# A helical minibinder against Sulfobacillus PaaD

The binder covers a stretch of β-sheet and the adjoining loops on the phenylacetic acid degradation protein PaaD from Sulfobacillus. The strands present mostly nonpolar side chains and an aspartate, while one loop carries three consecutive arginines.

Target sequence: MSEESRDIFGEELGIIIDKAEPGQVIAHLSIAEKHLNQHGTAHGGVIFTLADAVFARASNIHGIPAVALDTSMTFIRAARSGETLYAYCQEAALRRRVAVYTVEIKSQDQLVALFRGTVFRIPPEGETKAGTHN

Starting binder: MSEAERLFQEIERLIAQVLEAVGEAGDGEPEDYSAMARLLRRARAALEAGDEAFLRNKVEVLERILRLFQNS

Modelled complex:
């Protein structure tokens, strides 16, 4: 596998990881003209990329190979140039082979989008189960 | 048989192989089987919609999972 992979696409968009620890990843993106669709609001793909960046970081932080099984996103409110989007990724479940992540994307504490992703994990034989918040 | 039907049958075969690998590892949890069941339900919906892109993507996902089992 690669040593430490970079999210070059996310970096080119201006995504900044603010916090990354097991169970919680936070990032932000300041919306500029390059992020806008033809209607003058942040492109859905940009918002998805922000969510995917925190999801990928969160799912890989444990050092166990993980493959995304599915993702889904619900767009709730448009974002405009000058807004800063914050993505809050939470580890909703962590099992031996399955982990689930939720991401809330907000602007000034108002919800812009919701994201859910599920990964399938391939831990080494004999590794102890990673804890959940029970 | 349509291409979507062929891809769906391949997903069924690959899911069976993933679950066999989980069983051979001896550490399967109910969530492992539920995750594959959910994937199969989504794949069936994609088959009914003729969504070949979704089906191809899930073939690739399942193949990657199986390669990771080989290398673990």
């Amino acid at each position: 596998m690669s040593e430490e992979s970079r999210d070059i696409f996310g970096e080119e968009l201006g995504i900044i990881i603010d916090k990354a620890e097991p169970g919680q990843v936070i990032a932000h993106l300041s919306i500029a003209e390059k992020h806008l669709n033809q209607h003058g609001t942040a492109h859905g793909g940009v918002i998805f990329t922000l969510a995917d960046a925190v999801f990928a970081r969160a799912s890989n932080i444990h050092g166990i190979p993980a493959v995304a099984l599915d993702t889904s996103m619900t767009f709730i409110r448009a974002a405009r140039s000058g807004e800063t989007l914050y993505a809050y990724c939470q580890e909703a479940a962590l099992r031996r082979r399955v982990a689930v992540y939720t991401v809330e994307i907000k602007s000034q504490d108002q919800l812009v989008a919701l994201f859910r992703g599920t990964v399938f994990r391939i831990p080494p034989e004999g590794e102890t189960k990673a804890g959940t918040h029970n | 048989m349509s291409e979507a039907e062929r891809l769906f049958q391949e997903i069924e075969r690959l899911i069976a192989q993933v679950l066999e690998a989980v069983g051979e590892a001896g550490d399967g949890e109910p969530e492992d089987y539920s995750a594959m069941a959910r994937l199969l339900r989504r794949a069936r919906a994609a088959l009914e919609a003729g969504d070949e892109a979704f089906l191809r993507n899930k073939v690739e996902v399942l193949e990657r999972i199986l390669r990771l089992f080989q290398n673990s």

All structures here are computed, and every shift in binding is a prediction, with no measurement behind it.

In the starting design, binder Val18 (helix 1), Met36 (helix 2), and Ile65, Leu68 and Phe69 (helix 3) cover target Pro65, Val67, Leu69, Phe120 and Ile122. Binder Asp27, Glu29, Glu31 and Asp32 pair with target Arg95 to Arg97, and binder Arg38 and Arg42 with target Asp70. Each mutant is built on and compared with the incumbent, the best binder so far.

## 1. Position 17

Glutamate in place of Gln17 leaves predicted binding about the same. Neither side chain makes a lasting contact from this helix 1 site. Binder Leu68 slips off target Pro65 at no evident cost, and the starting design remains the incumbent.

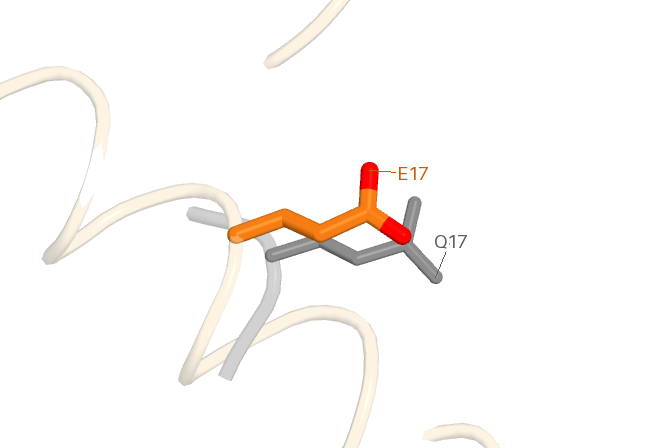
Glutamate (orange) in place of Gln17 (gray), with no target residue, blue in other close-ups, near enough to draw. Throughout, dashed lines are the polar contacts of just the one model drawn; the discussion ignores those that don't recur across predictions.

## 2. Positions 27 and 61

Glutamine in place of Asp27, with leucine in place of Val61, gives a large predicted loss. In the incumbent, loop residue Asp27 forms salt bridges with target Arg96 and Arg97, and Val61 on helix 3 grazes target Val67, Ala68 and Leu69. The mutant cannot be placed reliably on the target, so lost charge pairing and crowding are only possible causes.

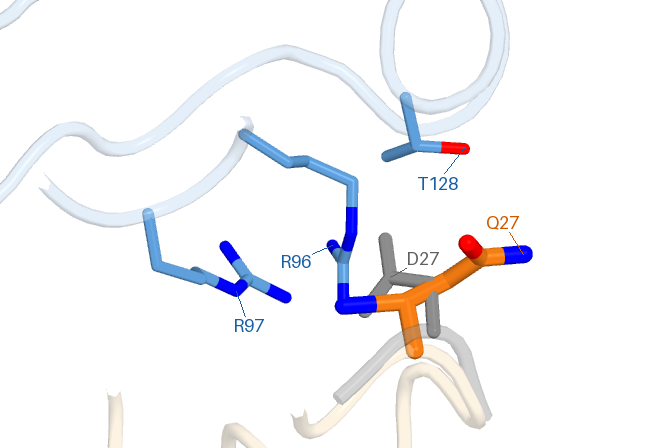
Glutamine in place of Asp27, with target Arg96, Arg97 and Thr128.

## 3. Positions 61 and 64

Threonine in place of Val61 and valine in place of Arg64 together bring a predicted loss. On helix 3, Thr61 now rests against target Leu69, while position 64 keeps its contact with target Val67. A hydroxyl beside a nonpolar patch may be costly, as may the shorter side chain at 64, but the effects cannot be separated.

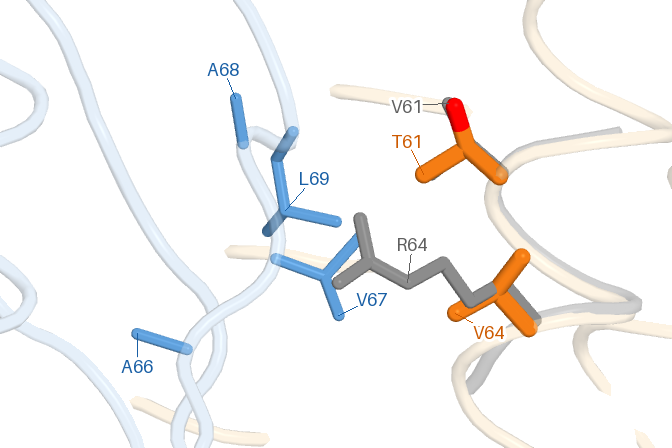
Threonine in place of Val61 and valine in place of Arg64, with target Ala66 to Leu69.

## 4. Position 42

With tyrosine in place of Arg42, the result is a predicted loss. This helix 2 residue still lies against target Asp70, but the salt bridge is gone. A neutral ring appears to be a poor substitute for a positive charge beside that carboxylate.

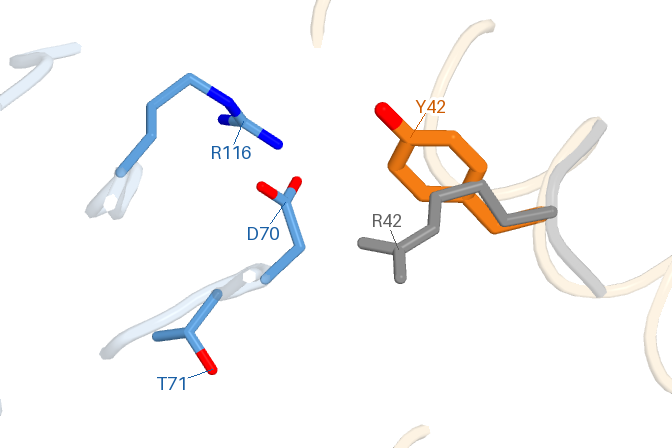
Tyrosine in place of Arg42, with target Asp70, Thr71 and Arg116.

## 5. Position 29

Glutamine in place of Glu29 makes little predicted difference and is not kept. The binder loop gives up a salt bridge to target Arg95, perhaps cheaply because binder Glu31 also pairs with that arginine.

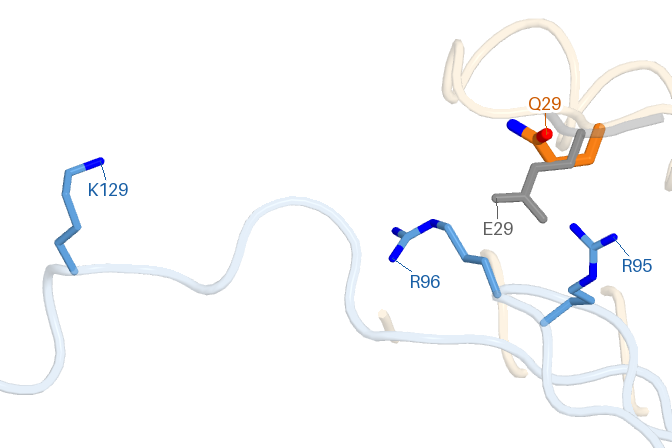
Glutamine in place of Glu29, with target Arg95, Arg96 and Lys129.

## 6. Position 61

Alanine in place of Val61 yields a predicted gain, and this mutant becomes the incumbent. Alanine still skims target Val67 and Ala68 but no longer reaches target Leu69, while binder Ile65 gains contact with target Ile122. The smaller side chain may let helix 3 settle more comfortably on the sheet, and alanine also favors a helix more than valine does.

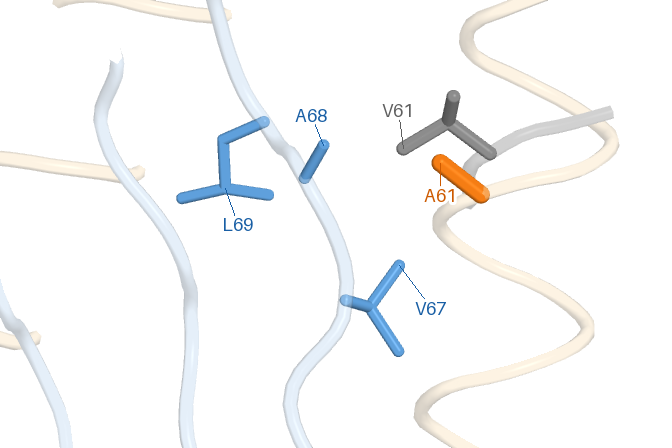
Alanine in place of Val61, with target Val67, Ala68 and Leu69.

## 7. Position 68

Valine in place of Leu68 causes a large predicted loss. Both side chains reach from helix 3 to target Pro65 and Ile122, so the contacts do not explain it. The shorter, β-branched valine may fill the site less well or weaken the helix.

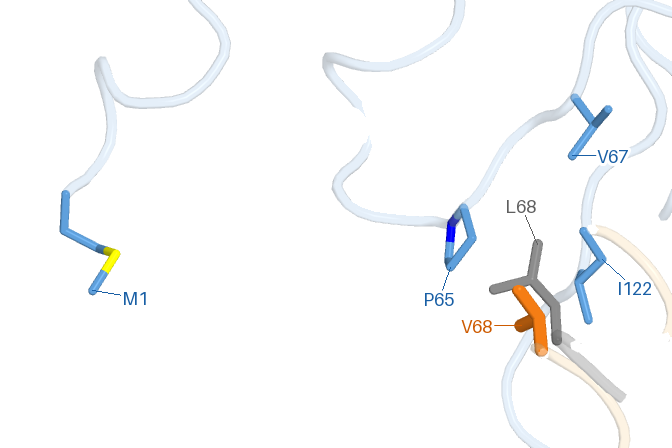
Valine in place of Leu68, with target Pro65, Val67 and Ile122.

## 8. Position 69

Methionine in place of Phe69 produces a predicted gain and is carried forward. The phenylalanine, near the end of helix 3, lies against target Arg97, Phe120 and Ile122. Methionine keeps only the last of these, and binder Ile65 loses its own contact with that isoleucine. Fewer contacts do not explain a gain, though a flexible chain may fit with less strain than a ring.

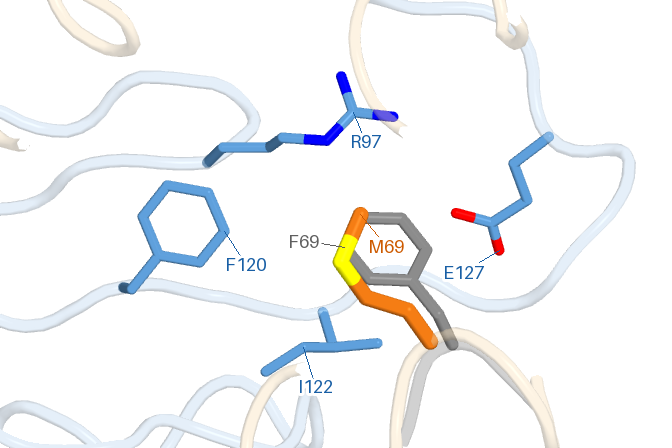
Methionine in place of Phe69, with target Arg97, Phe120 and Ile122.

## 9. Position 34

Glycine in place of Ser34 is predicted to be neutral, so the incumbent stands. Neither residue engages the target steadily, and helix 2 seems to tolerate the added flexibility.

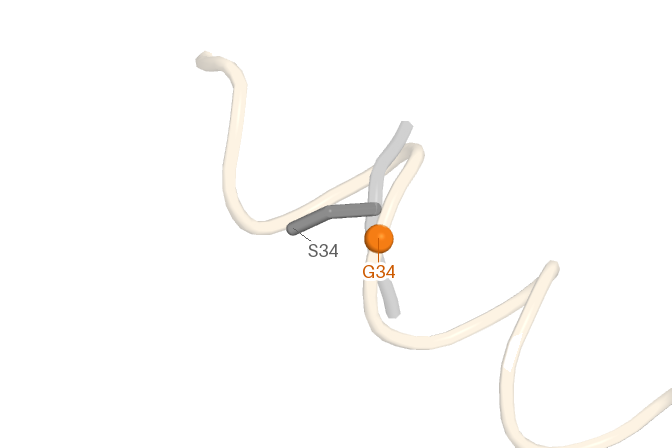
Glycine in place of Ser34, with no target residue near enough to draw.

## 10. Positions 25 and 65

Serine in place of Ala25, plus valine in place of Ile65, leaves the prediction essentially level. Where the helix 1 alanine only brushes target Arg97, serine hydrogen-bonds to it, as does the backbone of binder Asp27. Val65 retains the contacts with target Val67 and Phe120. The new bonds may merely replace bonds to water, and neither mutation is kept.

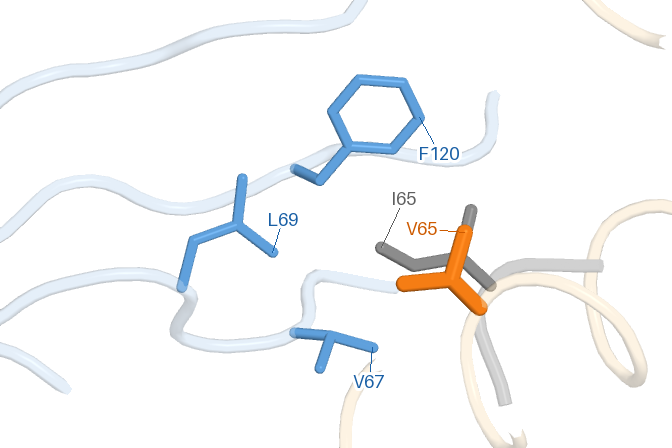
Valine in place of Ile65, with target Val67, Leu69 and Phe120.

## 11. Positions 29 and 42

Combining histidine in place of Glu29 with tyrosine in place of Arg42 leads to a large predicted loss. Their salt bridges to target Arg95 and Asp70 disappear, and binder Glu31 comes away from target Val98. The tyrosine probably contributes, given mutant 4, but the histidine's share is unknown.

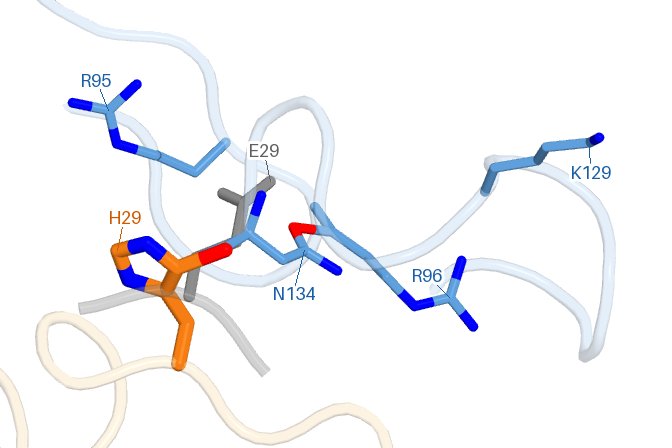
Histidine in place of Glu29, with target Arg95, Arg96 and Lys129.

## 12. Positions 61 and 68

For phenylalanine in place of Ala61 with valine in place of Leu68, the predicted loss is large. No trustworthy model of the complex emerges, so the new contacts are unknown. Val68 is already damaging alone, and a bulky ring may add crowding where alanine just reaches target Val67 and Ala68.

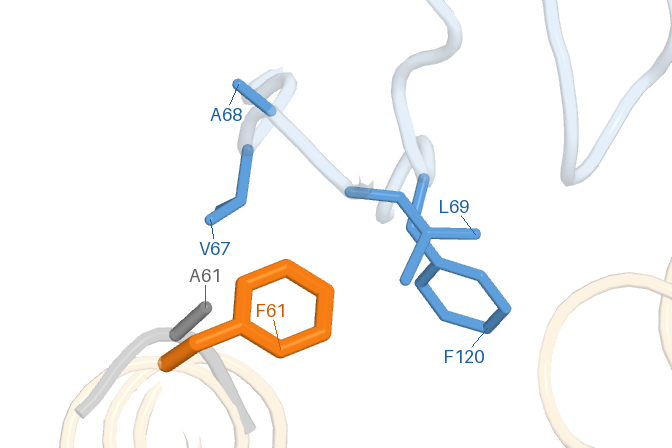
Phenylalanine in place of Ala61, with target Val67, Ala68, Leu69 and Phe120.

## 13. Position 65

Valine in place of Ile65, this time alone, brings no appreciable predicted change and is set aside. Either side chain meets target Val67 and Phe120, suggesting that isoleucine's extra carbon adds little at this point on helix 3.

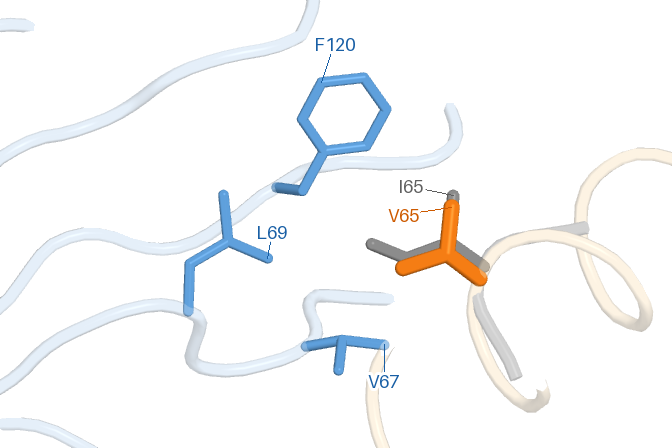
Valine in place of Ile65, with target Val67, Leu69 and Phe120.

## 14. Position 68

Tryptophan in place of Leu68 comes out as a predicted loss. Target Pro65 and Ile122 remain the partners, so contacts again offer no explanation. With both a smaller and a larger residue faring worse, the site seems to prefer leucine's size and shape.

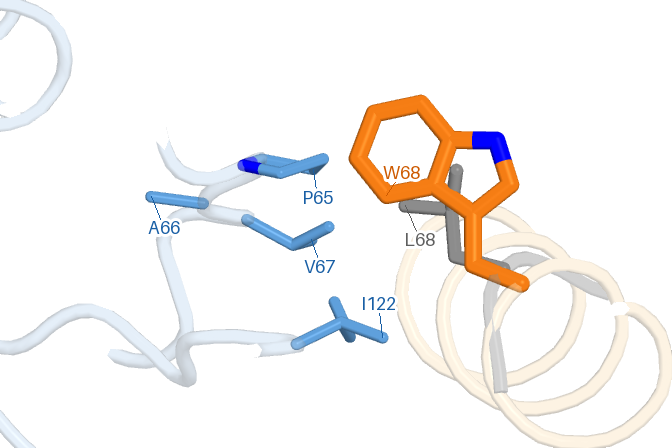
Tryptophan in place of Leu68, with target Pro65, Val67 and Ile122.

## 15. Positions 28 and 38

Alanine in place of Gly28 and histidine in place of Arg38 deliver a predicted gain, and both enter the incumbent. Like the glycine, Ala28 makes only glancing contact with target Arg97, but neighboring Glu29 gains a hydrogen bond to the backbone of target Arg96. On helix 2, position 38 exchanges its salt bridge to target Asp70 for a hydrogen bond. Alanine may steady the loop, or histidine may suit an aspartate already paired with binder Arg42; neither is tested alone.

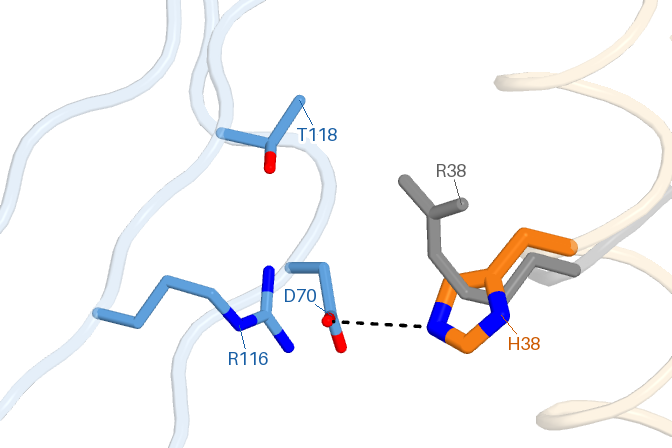
Histidine in place of Arg38, with target Asp70, Arg116 and Thr118.

## 16. Positions 27 and 39

Serine in place of Asp27, alongside tryptophan in place of Leu39, results in a large predicted loss. Hydrogen bonds replace the aspartate's salt bridges to target Arg96 and Arg97. From helix 2, tryptophan presses on target Leu69, which the leucine hardly reaches, and hydrogen-bonds to its backbone. However, binder Met36 loses contact with that residue, and binder Glu29 loses its bond to the backbone of target Arg96. The ring may disrupt existing packing, and the missing charge may add to the cost.

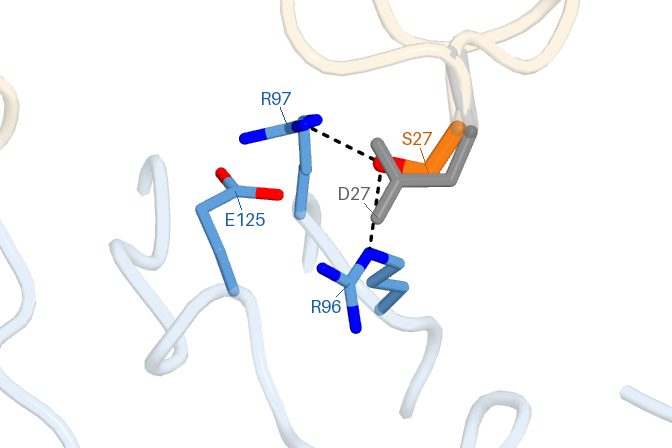
Serine in place of Asp27, with the old binder laid onto the new pose, and target Arg96, Arg97 and Glu125.

## 17. Position 70

With glutamate in place of Gln70, predicted binding holds steady and the incumbent stays. Neither residue has a persistent target contact at this end of helix 3, which probably explains the indifference to charge.

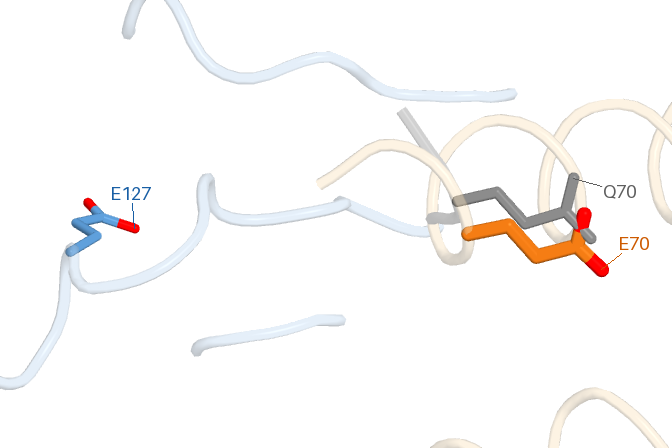
Glutamate in place of Gln70, with target Glu127.

## 18. Position 27

Asparagine in place of Asp27 shows neither a clear predicted gain nor a loss, and is not adopted. The salt bridges go, but asparagine stays against target Arg96 and hydrogen-bonds to target Arg97 through both side chain and backbone. These bonds may compensate, so lost charge alone is unlikely to explain mutants 2 and 16.

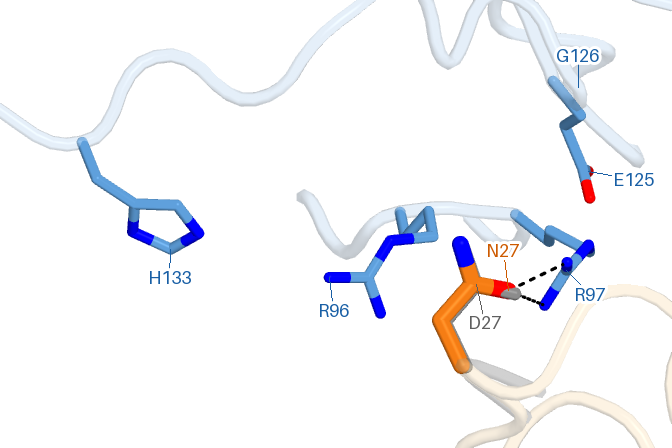
Asparagine in place of Asp27, with target Arg96, Arg97 and Glu125.

## The final design and the target's preferences

The best design is mutant 15, a large predicted gain over the start, with a confidently modelled interface. It carries alanine in place of Gly28, histidine in place of Arg38, alanine in place of Val61 and methionine in place of Phe69.

Final binder: MSEAERLFQEIERLIAQVLEAVGEAGDAEPEDYSAMAHLLRRARAALEAGDEAFLRNKVEALERILRLMQNS

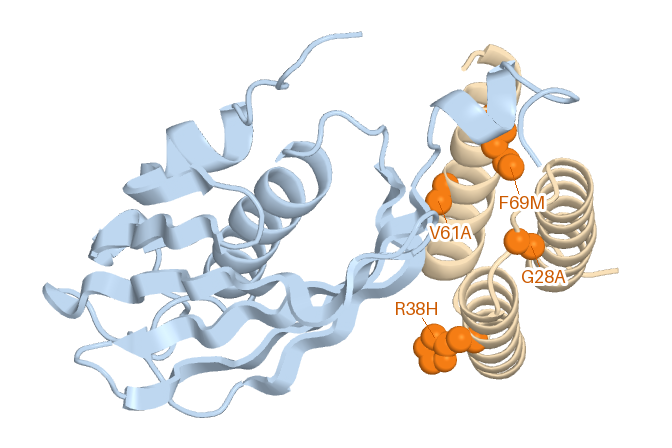
The final complex, with the target pale blue, the binder pale orange and side chains that differ from the start as orange spheres.

The predictions favor moderately sized nonpolar side chains along helix 3: leucine at 68 against target Pro65 and Ile122, methionine at 69, isoleucine or valine at 65 over target Val67 and Phe120, and a small alanine at 61. Binder Val18 and Met36 complete the cover of target Phe120, and binder Lys58 bonds to the backbone of target Leu69, though these three are untested.

Around that patch, the predictions favor arginine at 42 facing target Asp70, and histidine at 38 in combination with alanine at 28. Acidic binder residues at 27, 29, 31 and 32 meet the target's arginine loop, although asparagine at 27 or glutamine at 29 is tolerated singly.

The choices to avoid, on these predictions, are valine or tryptophan at 68 and tyrosine at 42. Leucine, threonine or phenylalanine at 61 and tryptophan at 39 are also suspect, though each appears only alongside another mutation.